Scientist: The target is the T9SS type A sorting domain-containing protein from Salinibacter altiplanensis, or possibly one domain of it: HPVRSHATFRYQVPDRTRATLELYDLLGRRVATLVDDKSVEPGTHTYAWSRQDVGGTLSSGPYLLRLQAGDVTRTRRLVIMK

The starting nanobody, numbered sequentially along its chain, is: QVQLQESGGGLVQAGGSLRLSCVASGRPVEDSFMVWFRQAPGKERKFVAAIALGGIKYAESVKGRFTISRDNAKNTVHLQMNSLKPEDTAVYYCHSRDIEDLESYWGKGTQVTVSS

Co-folded model of the target and the binder:
């Protein structure tokens, strides 16, 4: 479902690991790297994404957030509106 | 290893319809970015339509005439092409990029020819 200019991404890791969070368009092209291989402590983490976090000019429309944390990959649908 | 096989191309008169299929093996299409591209003779390959978990996107030149869909049970993506024009003549290619490992694969293409 649509997410306007803010999104919260919540995940849990059992052990200290490294996380990468990237934004993809529907063609599968990476349009932003939001977290680049950053060490995260065990527990529940919340990343509060906003449009300003990506920097450049993103077109309105659907995107996918992709989280890689350790050996786990998770995705979340995101719709950017202007 | 993912393999993609397009089918459904052929010769059709302007105003007609064709339905293309892209059957994937090796990975679920629902876990991939699935994209149709087309390439006319002597021209660059151009985006036509895409379907992924996040939604569907069309090139402006085909919006309202083409419909992309996914059949997860048959691991197949379809492109329904209505109101075809001679300008739609091209080899249509299916492209897949897996969301988990980001690997990309191309089909060999299927020819669509639209006559006046």
């Amino acid at each position: 479902h649509p997410v306007r200019s803010h999104a919260t991404f919540r995940y849990q890791v059992p052990d200290r690991t490294r996380a990468t969070l990237e934004l993809y368009d529907l063609l599968g092209r990476r349009v932003a790297t939001l977290v680049d291989d950053k060490s995260v402590e065990p527990g529940t983490h919340t990343y509060a994404w906003s449009r300003q976090d990506v920097g450049g000019t993103l077109s309105s429309g659907p995107y996918l957030l992709r989280l890689q944390a350790g050996d786990v990959t998770r995705t979340r649908r995101l719709v950017i509106m202007k | 290893q993912v393999q993609l096989q397009e089918s459904g191309g052929g010769l059709v008169q302007a105003g007609g319809s064709l339905r293309l299929s892209c059957v994937a093996s090796g990975r679920p299409v629902e876990d991939s970015f699935m994209v149709w591209f087309r390439q006319a003779p002597g021209k660059e390959r151009k985006f036509v339509a895409a379907i992924a978990l996040g939604g569907i996107k069309y090139a402006e030149s085909v919006k309202g005439r083409f419909t992309i869909s996914r059949d997860n049970a048959k691991n197949t993506v379809h492109l329904q092409m209505n109101s075809l024009k001679p300008e739609d003549t091209a080899v249509y290619y299916c492209h897949s990029r897996d969301i988990e490992d980001l690997e990309s694969y191309w089909g060999k293409g299927t020819q669509v020819t639209v006559s006046s």

Colleague: None of these binders has been made or tested, so all structures and binding effects are computed.

Scientist: What happens with Ala50 to Thr and Ala52 to Pro, in the binder's CDR2?

Colleague: Predicted affinity falls sharply, and no reliable pose emerges. Both alanines graze target Leu26, with Ala50 also near Leu27 and Ala52 near Leu64. Branched threonine might crowd these leucines, or proline might distort the loop.

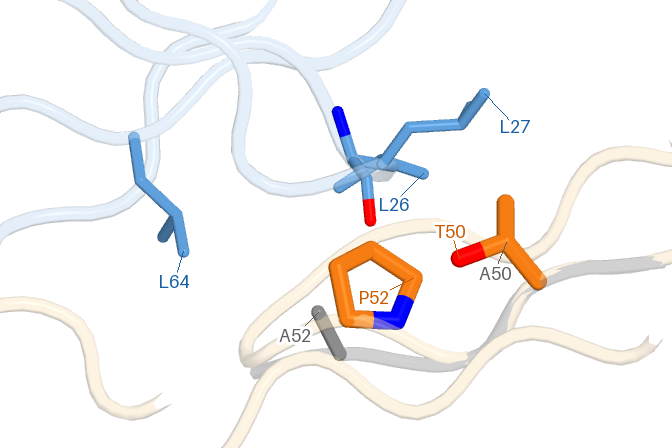
Ala50 to Thr and Ala52 to Pro, overlaid on the parent's pose near target Leu26, Leu27 and Leu64, with old side chains gray, new ones orange and target residues blue. Throughout, dashed lines are the polar contacts of just the one model drawn; the text counts only contacts that most of the models share.

Scientist: And Ala50 to Trp with Leu102 to Trp?

Colleague: The pair is predicted to impair binding severely, leaving the pose uncertain. In the parent, CDR3's Leu102 rests against target Tyr24 and Arg66. Either tryptophan could be too bulky.

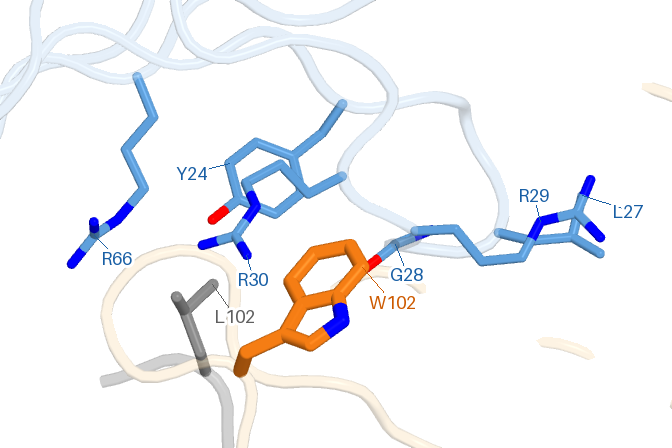
Leu102 to Trp, overlaid on the parent's pose near target Tyr24 and Arg66.

Scientist: What about Arg97 to Lys and Glu100 to Ile, in CDR3?

Colleague: Predicted affinity is higher, so this variant becomes the parent. Lys97 keeps arginine's hydrogen bond to the backbone of target Gly28. Ile100 keeps the backbone hydrogen bond to target Arg66 and the packing on Thr73, while binder Ile99 gains packing on Arg66. Isoleucine may suit Thr73's strand better than a charged group, but neither edit can be credited alone.

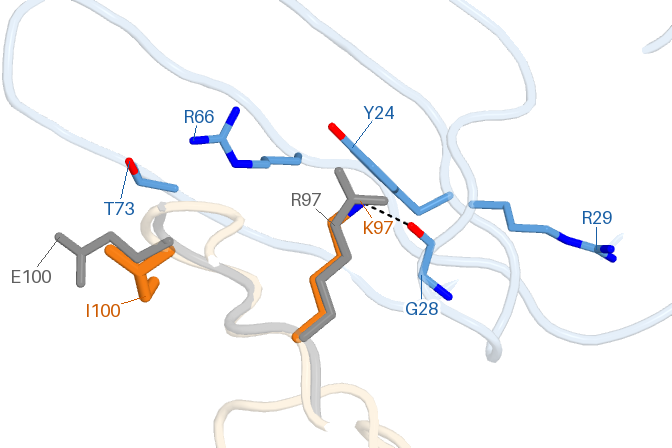
Arg97 to Lys and Glu100 to Ile, with target Gly28, Arg66 and Thr73.

Scientist: How do Gly55 to Thr and Lys97 to Tyr fare?

Colleague: The modelled interface deteriorates badly, with no dependable pose. CDR2's Gly55 only brushes target Leu26, whereas Lys97 bonds to Gly28. A rigid tyrosine may be unable to reproduce that bond, though threonine could also strain CDR2.

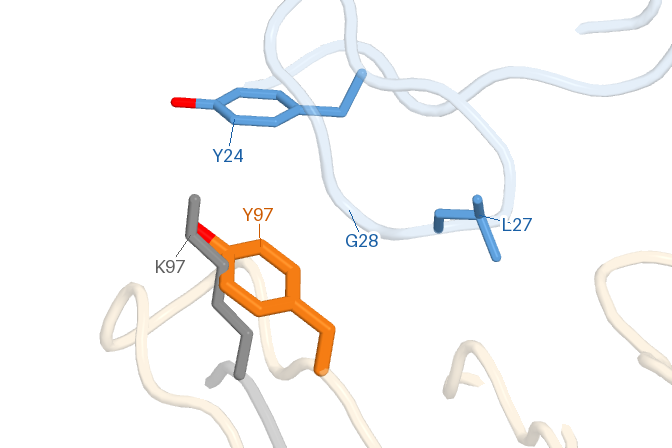
Lys97 to Tyr, with target Tyr24, Leu27 and Gly28.

Scientist: Val35 to Trp together with Ile56 to Tyr?

Colleague: That is expected to be a much weaker binder, and its placement is unresolved. Val35, assigned to CDR1, sits against target Leu27, while CDR2's Ile56 skims Leu26. Tryptophan may fill space that Leu27 needs, although tyrosine could contribute.

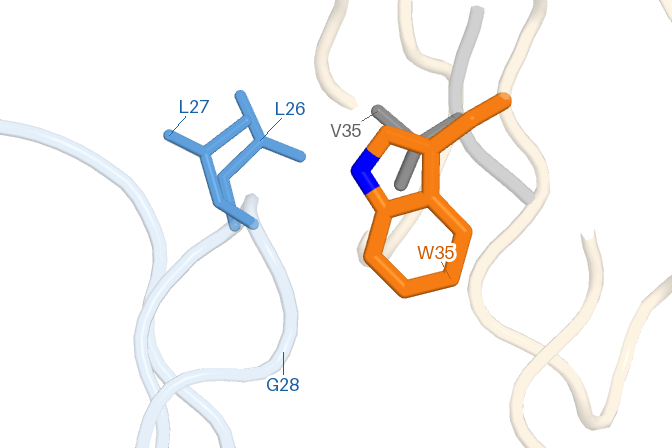
Val35 to Trp, with target Leu26, Leu27 and Gly28.

Scientist: What comes of Phe33 to Trp with Leu102 to Tyr?

Colleague: Predicted affinity is far lower, without a trustworthy pose. CDR1's Phe33 normally nestles among target Tyr24, Leu26, Leu27, Gly28 and Leu64. Both edits add bulk around Tyr24, and this variant cannot separate them.

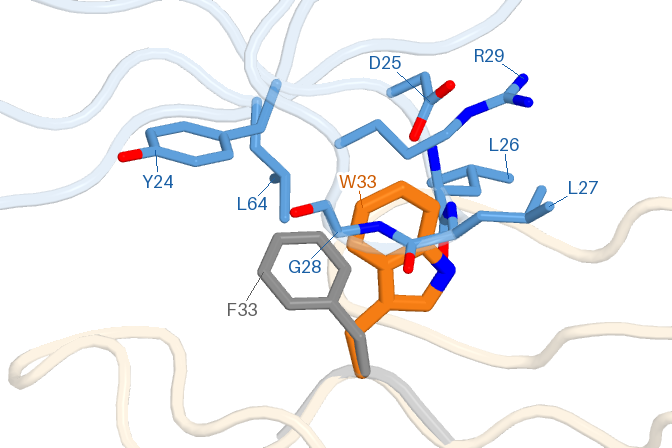
Phe33 to Trp, overlaid on the parent's pose near target Tyr24, Leu26, Leu27 and Leu64.

Scientist: And Gly54 to Gln alone?

Colleague: It is predicted to impair binding greatly, and no convincing complex forms. This CDR2 glycine makes only a glancing contact with target Arg77, which hardly explains the loss. Perhaps the loop needs glycine's backbone freedom, or lacks room for glutamine.

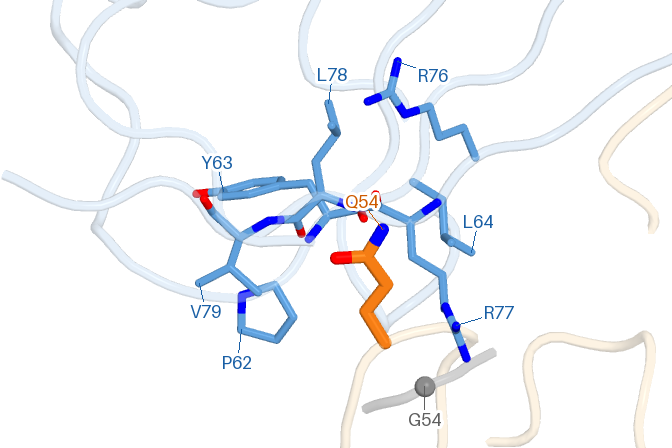
Gln in place of Gly54, overlaid on the parent's pose near target Pro62, Leu64 and Arg77.

Scientist: Suppose Ile100 goes to Phe and Leu102 to Phe?

Colleague: Predicted affinity falls steeply, and the binder has no well-defined position. The parent's aliphatic side chains lie against target Thr73, Tyr24 and Arg66, where one or both rigid rings may fit poorly.

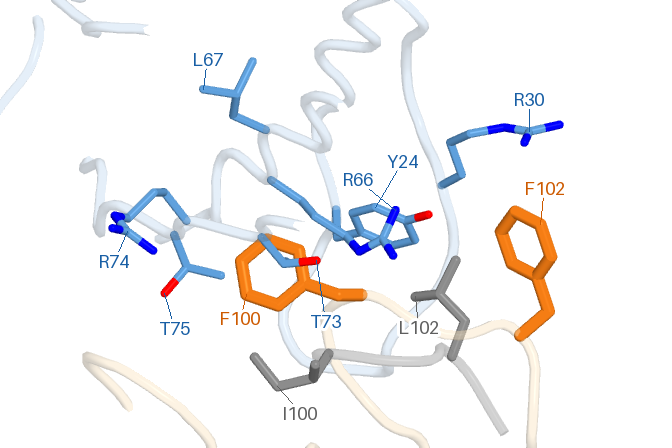
Ile100 to Phe and Leu102 to Phe, overlaid on the parent's pose near target Tyr24, Arg66 and Thr73.

Scientist: What about Leu53 to Met with Asp101 to Thr?

Colleague: The modelled interface improves, and both edits carry forward. In CDR2, Met53 retains leucine's packing on target Leu64 and adds a backbone hydrogen bond to Arg77. In CDR3, Thr101 gives up aspartate's faint contact with target Arg66, and binder Ile99 stops packing there. Flexible methionine may help CDR2 settle, though either edit could be responsible.

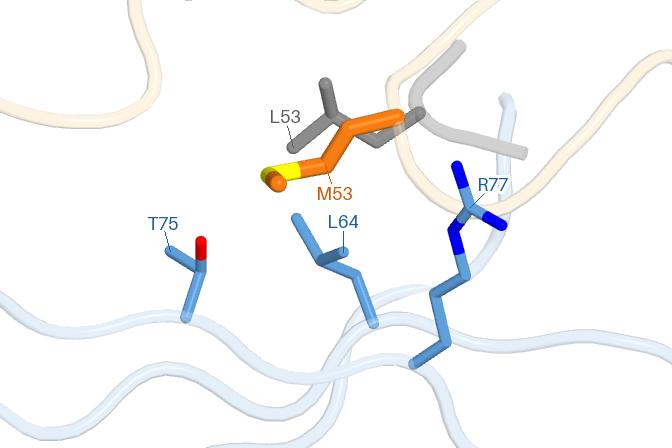
Leu53 to Met, with target Leu64, Thr75 and Arg77.

Scientist: What does Leu102 to Phe do by itself?

Colleague: Predicted affinity is much lower. Phenylalanine still meets target Tyr24 and Arg66, so the contacts don't account for it. I infer that leucine's shape fits better, which could also explain the earlier aromatic variants at this position.

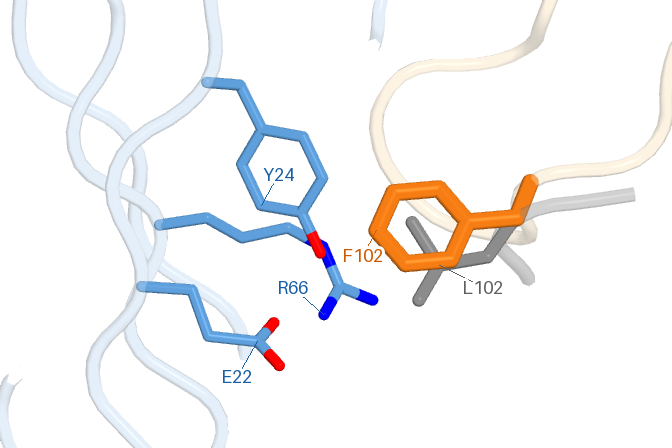
Leu102 to Phe, with target Glu22, Tyr24 and Arg66.

Scientist: And Gly55 to Leu?

Colleague: That edit is predicted to improve binding, giving a new parent. Where glycine only brushed target Leu26, leucine lies against Leu26, Pro62 and Arg77, apparently covering unused surface. Elsewhere, the binder's framework Phe37 gains packing on target Leu27, Ala50 on Leu26, and Met53 on Thr75.

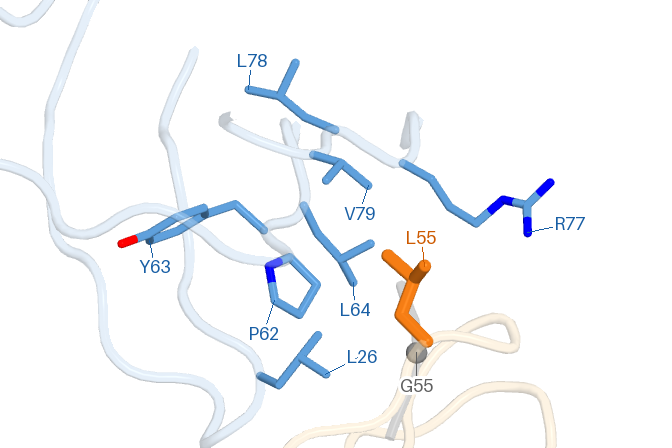
Gly55 to Leu, with target Leu26, Pro62 and Arg77.

Scientist: How about Ile56 to Thr?

Colleague: Predicted affinity is essentially unchanged, so the parent stays. Either residue only skims target Leu26 and Pro62, suggesting a peripheral position. Binder Met53's backbone bond to Arg77, absent from this parent, returns without evident benefit.

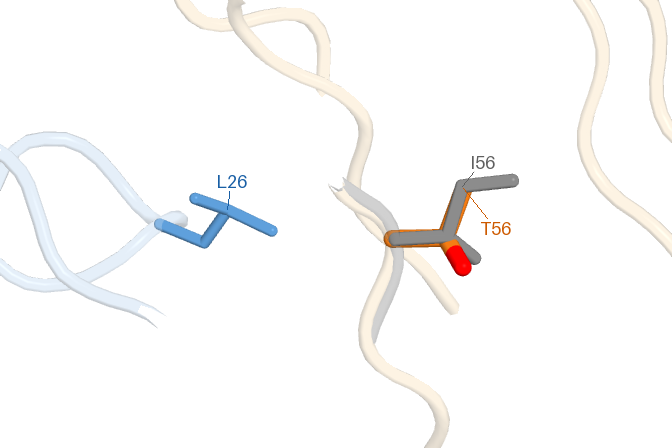
Ile56 to Thr, with target Leu26.

Scientist: Ile99 to Glu combined with Leu102 to Trp?

Colleague: The modelled interface deteriorates severely, with no credible pose. Ile99 had packed on target Thr75 and made a backbone hydrogen bond to Arg66. Glutamate trades a nonpolar side chain for a charge, but another ring at 102 might suffice to explain the loss.

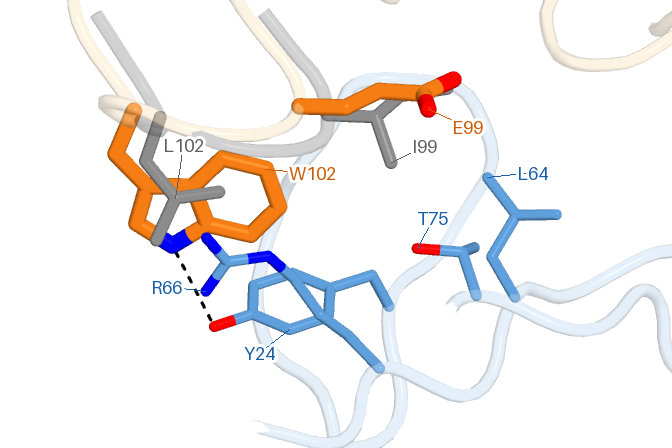
Ile99 to Glu and Leu102 to Trp, with target Tyr24, Arg66 and Thr75.

Scientist: What about Leu55 to Gln and Ile100 to Val?

Colleague: Predicted affinity holds about level, and the parent is retained. Gln55 covers the same target residues as leucine and adds a hydrogen bond to Tyr63's backbone. Val100 preserves the contacts with target Arg66 and Thr73. Reach may matter more than hydrophobicity at 55, unless the edits offset each other.

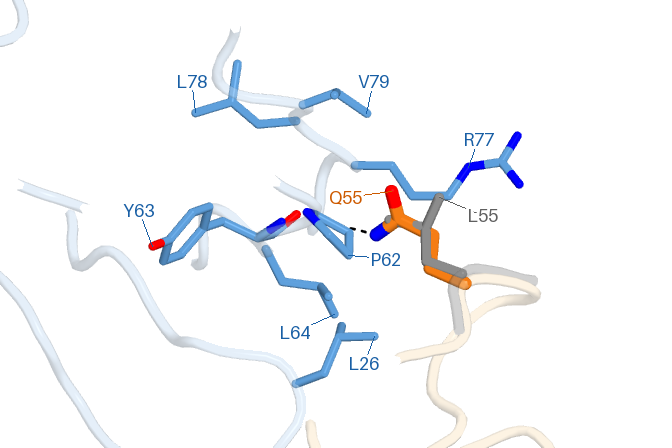
Leu55 to Gln, with target Leu26, Pro62, Tyr63 and Arg77.

Scientist: And Val35 to Tyr?

Colleague: It is expected to be a far weaker binder, with no settled pose. Valine shares target Leu27 with the binder's Phe33, Phe37 and Phe47. A large ring probably crowds that cradle, consistent with the earlier tryptophan variant.

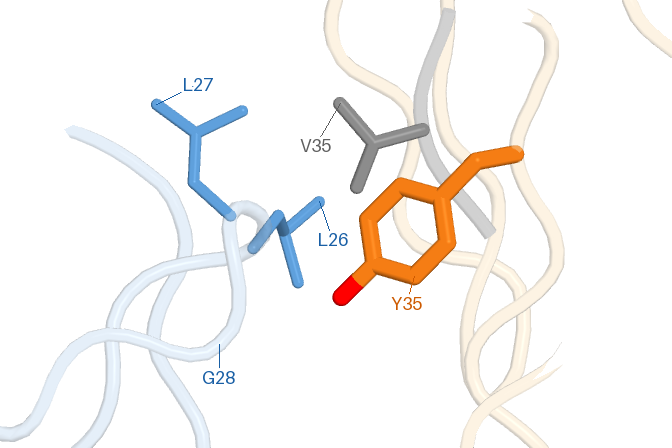
Val35 to Tyr, with target Leu26, Leu27 and Gly28.

Scientist: How does Ile56 to Val with Ile99 to Glu turn out?

Colleague: Predicted affinity falls a long way. Val56 remains peripheral, while Glu99 keeps the backbone bond to target Arg66 but loses Thr75. Binder Met53 also loses Thr75, and Phe37 loses Leu27, although Ala52 gains packing on Leu26 and Met53 regains its Arg77 bond. Since position 56 accepted threonine, glutamate is the likelier cause.

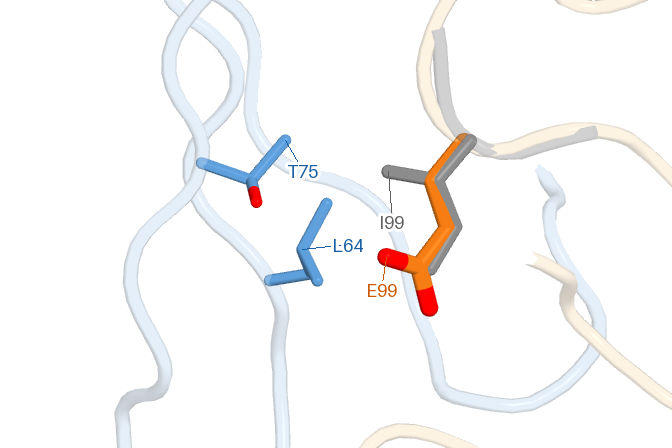
Ile99 to Glu, with target Leu64 and Thr75.

Scientist: And Phe33 to Trp with Ile56 to Leu?

Colleague: Predicted affinity is about the same, so neither edit is kept. Trp33 maintains phenylalanine's packing and adds a hydrogen bond to the backbone of target Asp25. Leu56 stays marginal, while binder Ala52 and Lys57 gain contact with target Leu26. Tryptophan seems tolerated, pointing to Tyr102 as the problem in their earlier pairing.

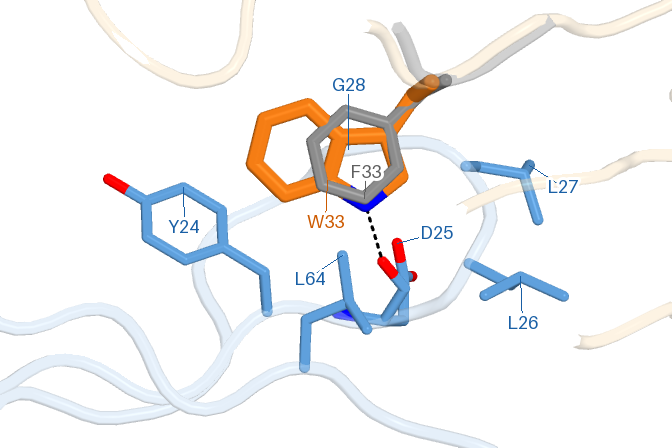
Phe33 to Trp, with target Tyr24, Asp25, Leu26 and Leu27.

Scientist: Which design is best overall?

Colleague: The one carrying Leu53 to Met, Gly55 to Leu, Arg97 to Lys, Glu100 to Ile and Asp101 to Thr. Its predicted affinity is far higher than the starting design's, and its interface is modelled with confidence: QVQLQESGGGLVQAGGSLRLSCVASGRPVEDSFMVWFRQAPGKERKFVAAIAMGLIKYAESVKGRFTISRDNAKNTVHLQMNSLKPEDTAVYYCHSKDIITLESYWGKGTQVTVSS

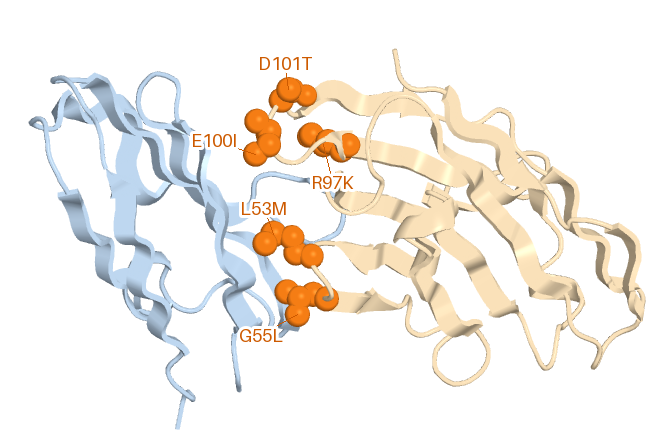
The final complex, with target pale blue, binder pale orange and side chains that differ from the start as orange spheres.

Scientist: What does this target want from a binder?

Colleague: The predictions favor enclosing the target's Leu26 and Leu27 loop with an aromatic residue at binder position 33, small residues at 35 and 50, and the framework phenylalanines 37 and 47. In CDR2, they favor Met53 against target Leu64, Thr75 and Arg77, glycine at 54, and leucine or glutamine at 55 reaching Pro62. Position 56 is fairly permissive.

In CDR3, they favor Lys97 bonding to target Gly28, branched aliphatic residues at 99 and 100 along Thr75 and Thr73 with backbone bonds to Arg66, and Leu102 against Tyr24. They disfavor aromatic rings at 35 and 102, glutamine at 54 and probably glutamate at 99. Extra hydrogen bonds do not reliably raise predicted affinity.